# Mutating a minibinder against a phosphopantetheine-binding protein

The target was a phosphopantetheine-binding protein from Eubacteriales.

Target sequence: MDTRDKVIDIIVKVMNIPDLKEKAETEDDLSEVGINSIKFIEIVVELEKEFDVEFDDDELDFRSFTTITSICDYLESLT

Starting binder sequence: SPEAIRRLLARLDDFYELIERLAEEVEEQARPKYQEEALKEFYAGGYELADILLRAIYDPQFSEKAVYKWFKAAIKVLEEVKEEAIRKARAQ

Structure prediction before any mutation:
């Protein structure tokens, strides 16, 4: 599974939105997903486990990541 | 390590105390008509954060340092949850 697929799976799991996986294959923008600060922390916890990385403290704000691609780029910069 | 988990659980107790302290601010600043709703919203967010922290404490993939990072982030978000609950309870 590539980075994007793993990120999408985690977001779908945390947000519990059944149709998000299919939509995320064609749309990169996260602004309409409804991620709030609490859900984002939960997403980052799962991302750190999956990729065995540590996010910098200043990257724990969902407003820093507006697209799935931006999350993927950040994760790859840490691995 | 059992000692690291014990320290982190003590920190989680502090987080629960913070929830109660901030709930007092929500109660004090919410208009009386909206107090119950504002408190429900605040506690729901606080307990969701506490659950995330508890799961992280027992996850062997996270170092103690990583969990302290999560506490710092959770405290900041808890303050945001408080302010949002108050804002909604005063905007009516």
């Amino acid at each position: 599974m590539d980075t994007r697929d793993k990120v999408i799976d985690i977001i779908v799991k945390v947000m519990n939105i059944p149709d998000l996986k299919e939509k995320a294959e064609t749309e990169d923008d996260l602004s309409e997903v409804g991620i709030n600060s609490i859900k984002f922390i939960e997403i980052v916890v799962e991302l750190e486990k999956e990729f065995d990385v540590e996010f910098d403290d200043d990257e724990l704000d969902f407003r820093s990541f507006t697209t799935i691609t931006s999350i993927c780029d950040y994760l790859e910069s840490l691995t | 390590s059992p000692e690291a988990i014990r320290r982190l659980l003590a920190r989680l107790d502090d987080f629960y105390e913070l929830i109660e302290r901030l709930a007092e601010e929500v109660e004090e600043q919410a208009r009386p008509k909206y107090q119950e709703e504002a408190l429900k919203e605040f506690y729901a967010g606080g307990y969701e954060l506490a659950d995330i922290l508890l799961r992280a404490i027992y996850d062997p993939q996270f170092s103690e340092k990583a969990v302290y990072k999560w506490f710092k982030a959770a405290i900041k978000v808890l303050e945001e949850v408080k302010e949002e609950a108050i804002r909604k309870a005063r905007a009516q």

All structures and binding effects described here were predicted by computation, and none was measured.

## E80L

E80L on the binder lowered predicted binding relative to the template, the best design so far and at this point the starting sequence. In the binder's third helix, E80 had formed a hydrogen bond with target S37 and a salt bridge with target R63. Leucine could form neither and only grazed S37. Binder K69 gained a contact with target E54, but this evidently did not make up for the loss.

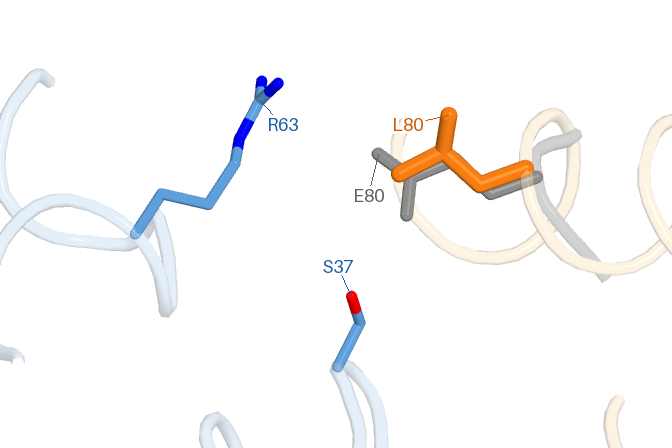
E80L is shown with target S37 and R63, with the old side chain in gray, the new one in orange and target residues in blue. Here and below, any dashes link polar atoms that lie close in one sampled model; the text follows the consensus of the predictions, so the two can differ.

## G45V

G45V yielded a binder predicted to grip the target far less firmly than the template. Binder G45, in the second helix, had only brushed target I38, whereas valine rested against it. However, binder E48 lost its salt bridge to target K39, binder V77 left target I38, and binder E80 lost its hydrogen bond to target S37. The branched side chain probably wedged apart surfaces that glycine had allowed to approach closely.

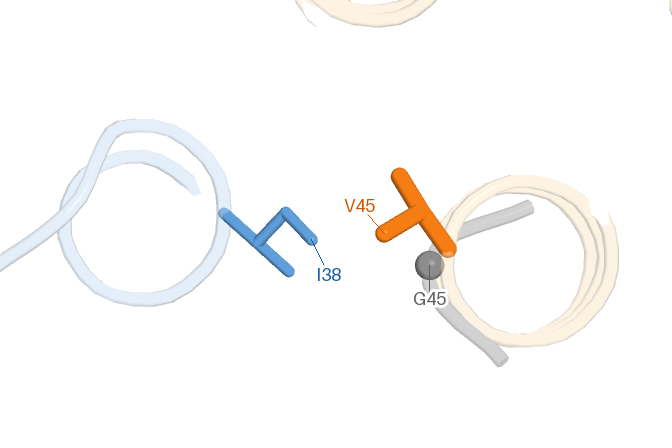
G45V is shown with target I38.

## K69Q

K69Q was predicted to make a much poorer binder than the template. From the third helix, binder K69 had formed a salt bridge with target E48, donated a hydrogen bond to the backbone of target F55, and lain against target D57 and L60. Glutamine, shorter and uncharged, kept none of this and made only a glancing contact with target E54. New packing between binder I52 and target I41 apparently offered little compensation.

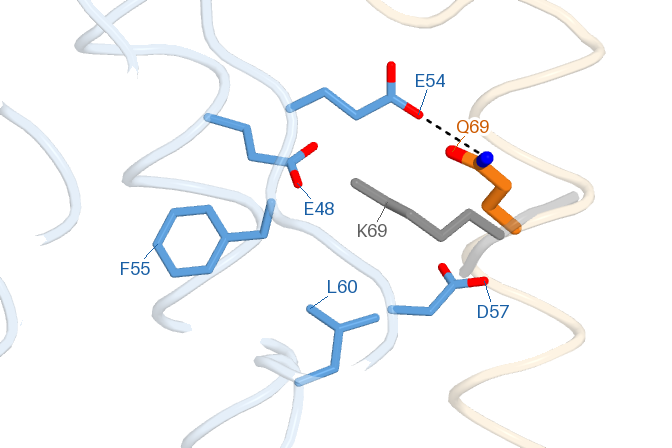
K69Q is shown with target E48, E54, F55, D57 and L60.

## E48M

With E48M, binding was expected to stay about level with the template. Binder E48, in the second helix, had leaned on target I38 and paired with target K39, but it also sat near the like charge of target E42. Methionine kept the I38 contact while removing both the attraction and the repulsion, which may have offset each other. Binder I52 also reached target I41, and binder K69 reached target E54. The mutation was not kept.

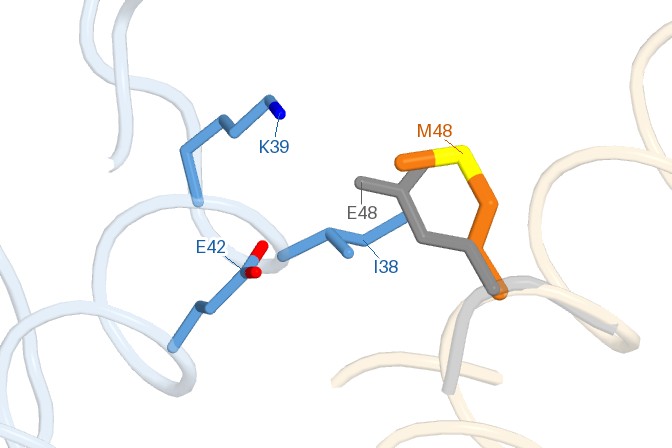
E48M is shown with target I38, K39 and E42.

## K69M

Under K69M, predicted binding was severely impaired. Methionine resembles lysine in its long, flexible chain, but lacks the charged tip that had engaged target E48 and the F55 backbone. The mutant could not be placed reliably on the target, so its contacts could not be interpreted. The result suggested that length and flexibility alone were insufficient here.

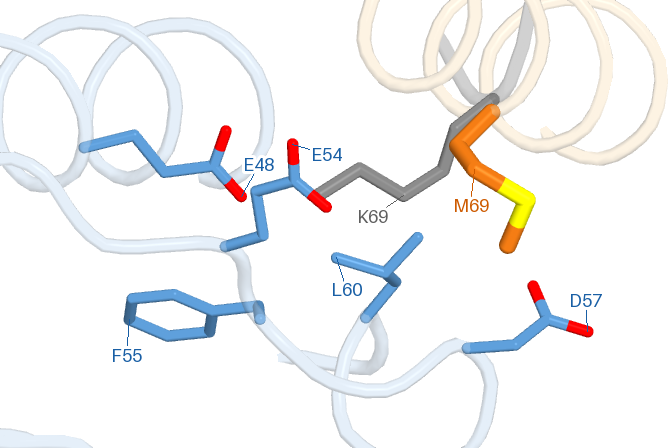
K69M is shown with target E48, E54, F55, D57 and L60.

## E80Y

E80Y sent predicted binding down from the template's level. Tyrosine carries a hydroxyl that can form hydrogen bonds, yet here it made only faint contact with target S37 and did not replace the salt bridge to target R63. A polar group on a bulky, neutral ring seemed a poor substitute for a carboxylate.

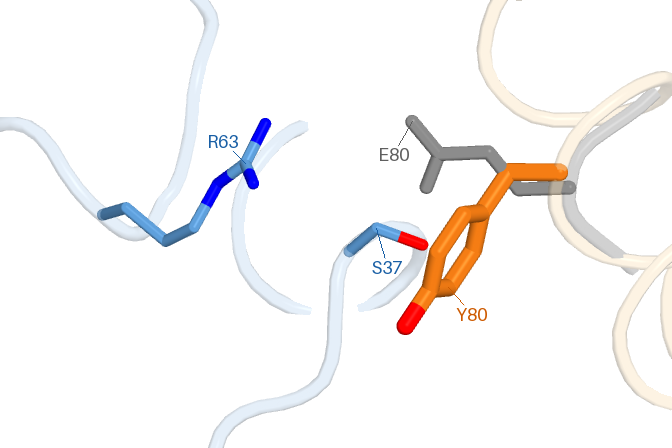
E80Y is shown with target S37 and R63.

## K69L

K69L gave a binder whose modelled hold on the target was much weaker than the template's. As with methionine, no dependable bound arrangement emerged. Leucine might in principle have suited target L60, but it had nothing to offer the carboxylate of target E48 or the backbone of target F55, which were probably the more important partners.

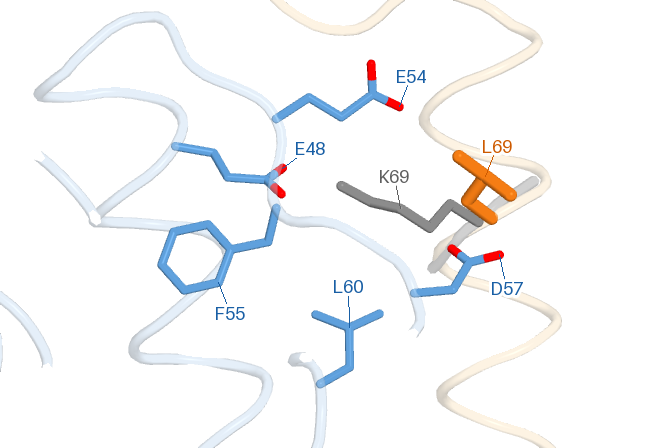
K69L is shown with target E48, E54, F55, D57 and L60.

## L9K

L9K was predicted to leave the binder essentially unchanged in strength. Position 9 lay in the binder's first helix, where neither leucine nor lysine made a lasting contact with the target. Binder K69 picked up a contact with target E54, to no evident effect. Even a switch from hydrophobic to charged seemed to matter little away from the interface, and the template retained L9.

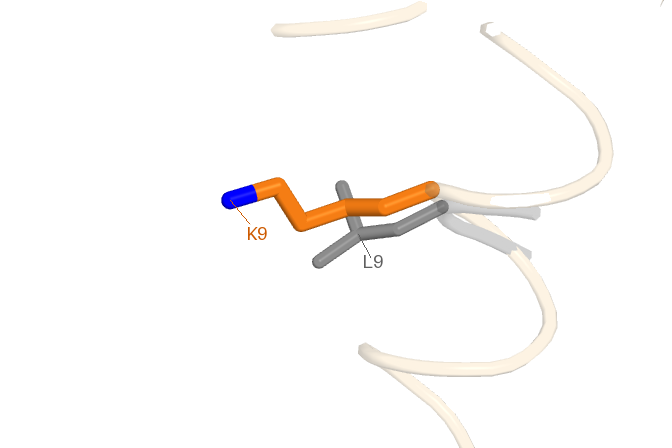
L9K is shown, with no target residue close enough to be drawn.

## W70Y

Once W70Y was introduced, binding was expected to increase over the template. Binder W70, in the third helix, had spread across target I41, V44, V45, E48 and L60. The smaller tyrosine stayed against V45 and E48 and added a hydrogen bond to target E48, while binder A73 now met target I41. The gain plausibly came from an aromatic ring that fitted more snugly and also satisfied a polar neighbor. This mutant became the template.

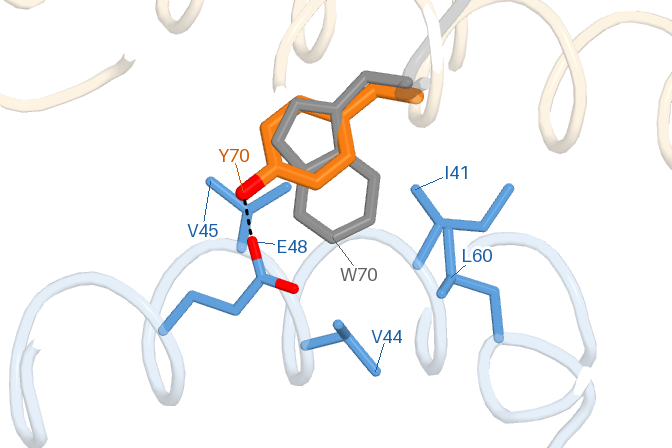
W70Y is shown with target I41, V44, V45, E48 and L60.

## E48D

Predicted binding was roughly preserved under E48D. The shorter aspartate at binder position 48 only skimmed target I38, and it neither paired with target K39 nor sat close to target E42. As with methionine, an attraction and a repulsion disappeared together, suggesting that the glutamate's charge brought little net benefit. The template stayed as it was.

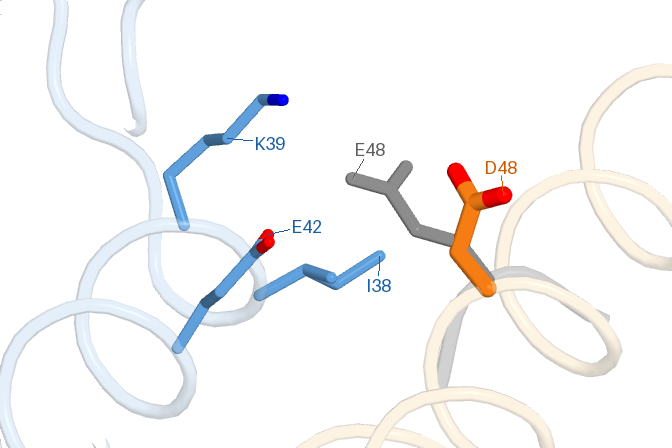
E48D is shown with target I38, K39 and E42.

## Y70H

Y70H on the binder reduced predicted binding compared with the tyrosine template. Histidine kept the V45 contact and the hydrogen bond to target E48, but no longer lay against that glutamate, which binder F62 now touched. Binder K69 switched its salt bridge from target E48 to E54 and left target L60, and binder A73 lost target I41. A hydrogen bond alone thus appeared insufficient: tyrosine's size and shape probably also kept its neighbors well placed.

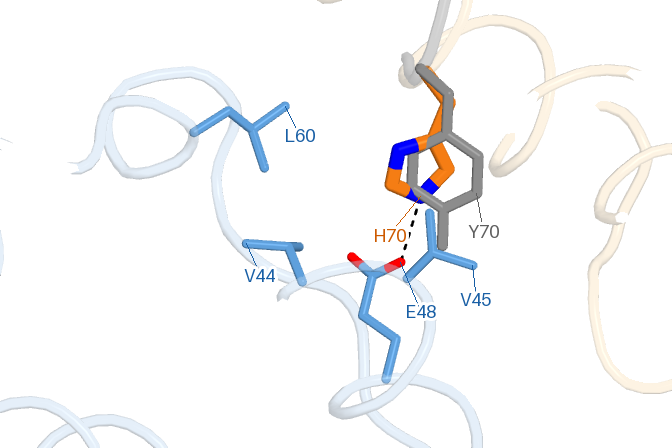
Y70H is shown with target V44, V45, E48 and L60.

## E80F

E80F produced a binder computed to hold the target less firmly than the template. Phenylalanine made only marginal contact with target S37 and could not pair with the charge of target R63. Like leucine and tyrosine, it gave up the glutamate's polar interactions without finding a hydrophobic surface to cover in return.

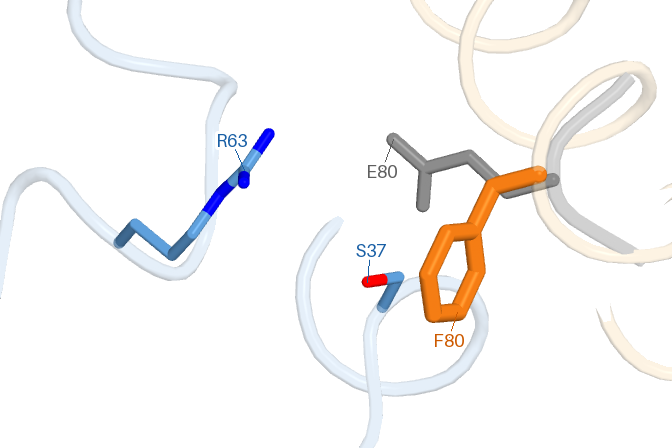
E80F is shown with target S37 and R63.

## E80H

Set against the template, E80H was predicted to make a poorer binder. Histidine is polar but usually neutral, and it formed no persistent contact with the target. Since aliphatic, aromatic and polar replacements had all fallen short, the likeliest explanation was that target S37 and R63 were best served by a negatively charged hydrogen-bond acceptor.

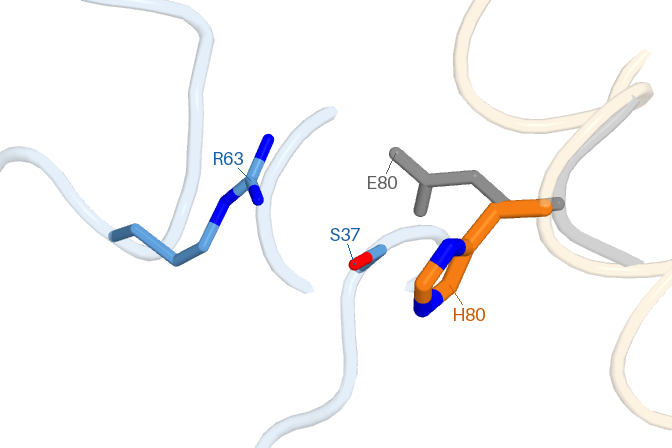
E80H is shown with target S37 and R63.

## V77A

With V77A in place, binding was expected to remain near the template's level. Binder V77, in the third helix, had nestled against target S37, I38 and I41, while alanine reached only S37. The contacts did not explain why this loss cost so little, although other binder residues also covered those isoleucines. Valine was retained.

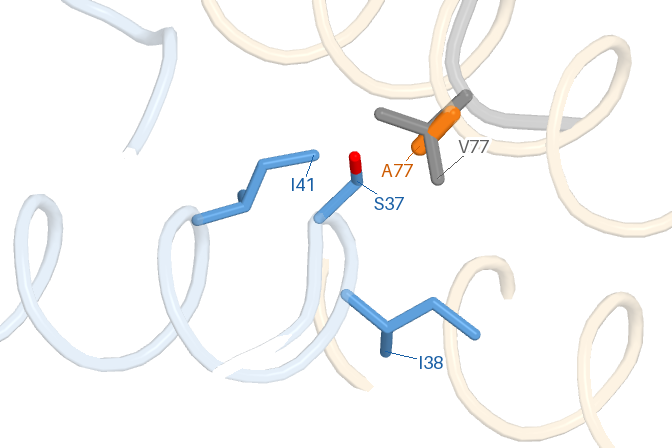
V77A is shown with target S37, I38 and I41.

## A74F

Under A74F, modelled binding was heavily impaired. Binder A74, in the third helix, had scarcely reached target I41, and phenylalanine pressed against both I41 and V45. Meanwhile, binder Q61 lost its hydrogen bond to the backbone of target K49, and binder K69 came away from target D57 and L60. As with G45V, extra bulk in a tight space probably displaced more valuable interactions than it created.

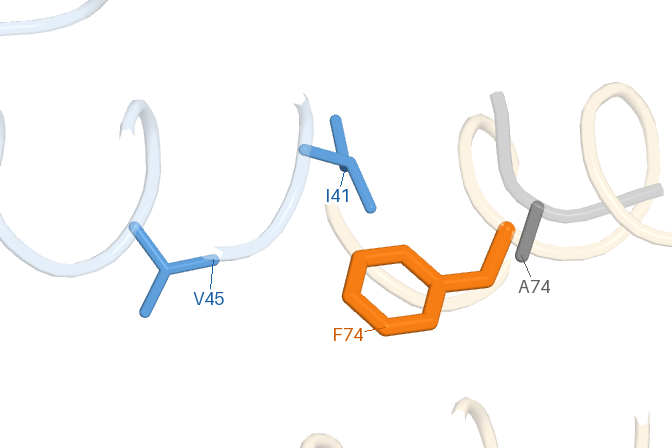
A74F is shown with target I41 and V45.

## K69D

K69D brought predicted binding below that of the template. Aspartate lost the lysine's bonds to target E48 and F55 and lay against target D57, placing like charges together. Elsewhere, binder S63 formed a hydrogen bond with target E54, which binder A66 also touched.

The drop was smaller than those for the neutral replacements, perhaps because of these new contacts, although the template also differed by now carrying Y70. Every replacement nonetheless pointed to the value of lysine's long reach and positive tip.

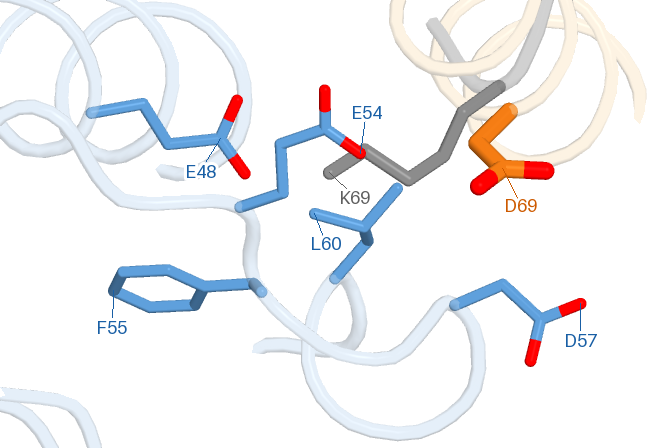
K69D is shown with target E48, E54, F55, D57 and L60.

## F62L

F62L yielded a binder predicted to grip the target more firmly than the template. In the loop between the binder's second and third helices, F62 had rested on target V45 and K49, and leucine kept only the K49 contact. Binder Q61 lost its hydrogen bond to the K49 backbone, but binder K65 gained a salt bridge with target E54. The smaller side chain may have let this region settle in a way that favored the new charge pair. The mutation was kept.

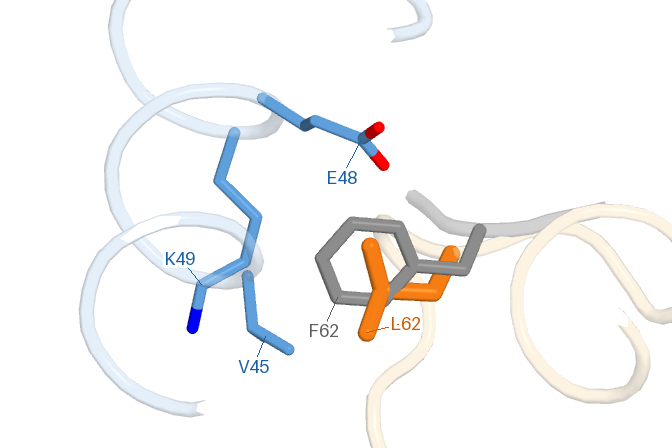
F62L is shown with target V45, E48 and K49.

## The resulting design

The best design overall carried F62L+W70Y. It was predicted to bind better than the starting binder, and its interface was modelled with confidence.

Final binder sequence: SPEAIRRLLARLDDFYELIERLAEEVEEQARPKYQEEALKEFYAGGYELADILLRAIYDPQLSEKAVYKYFKAAIKVLEEVKEEAIRKARAQ

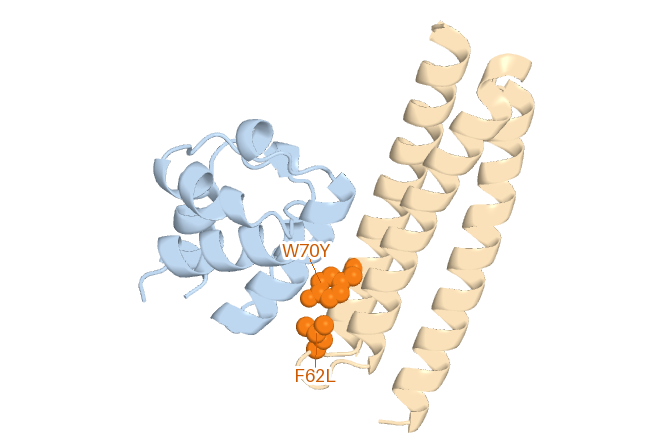
The whole final complex is shown with the target in pale blue, the binder in pale orange and the side chains that differ from the start as orange spheres.

## What the predictions favored for this target

The predictions favored well-placed charges on the binder's third helix. Position 69 needed lysine, reaching target E48 and the F55 backbone beside D57 and L60. Position 80 did best with glutamate, facing target S37 and R63. Binder K65 and K72 supplied further salt bridges to target E54 and D57, as did binder R55 and D59 to target E42 and K49, though none of these was tested by mutation.

Around the target's hydrophobic I38, I41 and V45, fit appeared to matter more than bulk. Tyrosine at binder position 70, combining ring packing with a hydrogen bond to target E48, was preferred to tryptophan or histidine, and leucine at loop position 62 was preferred to phenylalanine. Binder positions 45 and 74 did best left small, as glycine and alanine, while positions 9, 48 and 77 tolerated the changes tried.

The predictions argued against removing the charges at binder positions 69 and 80, placing an acid beside target D57, and enlarging small residues where the two proteins already sat close together.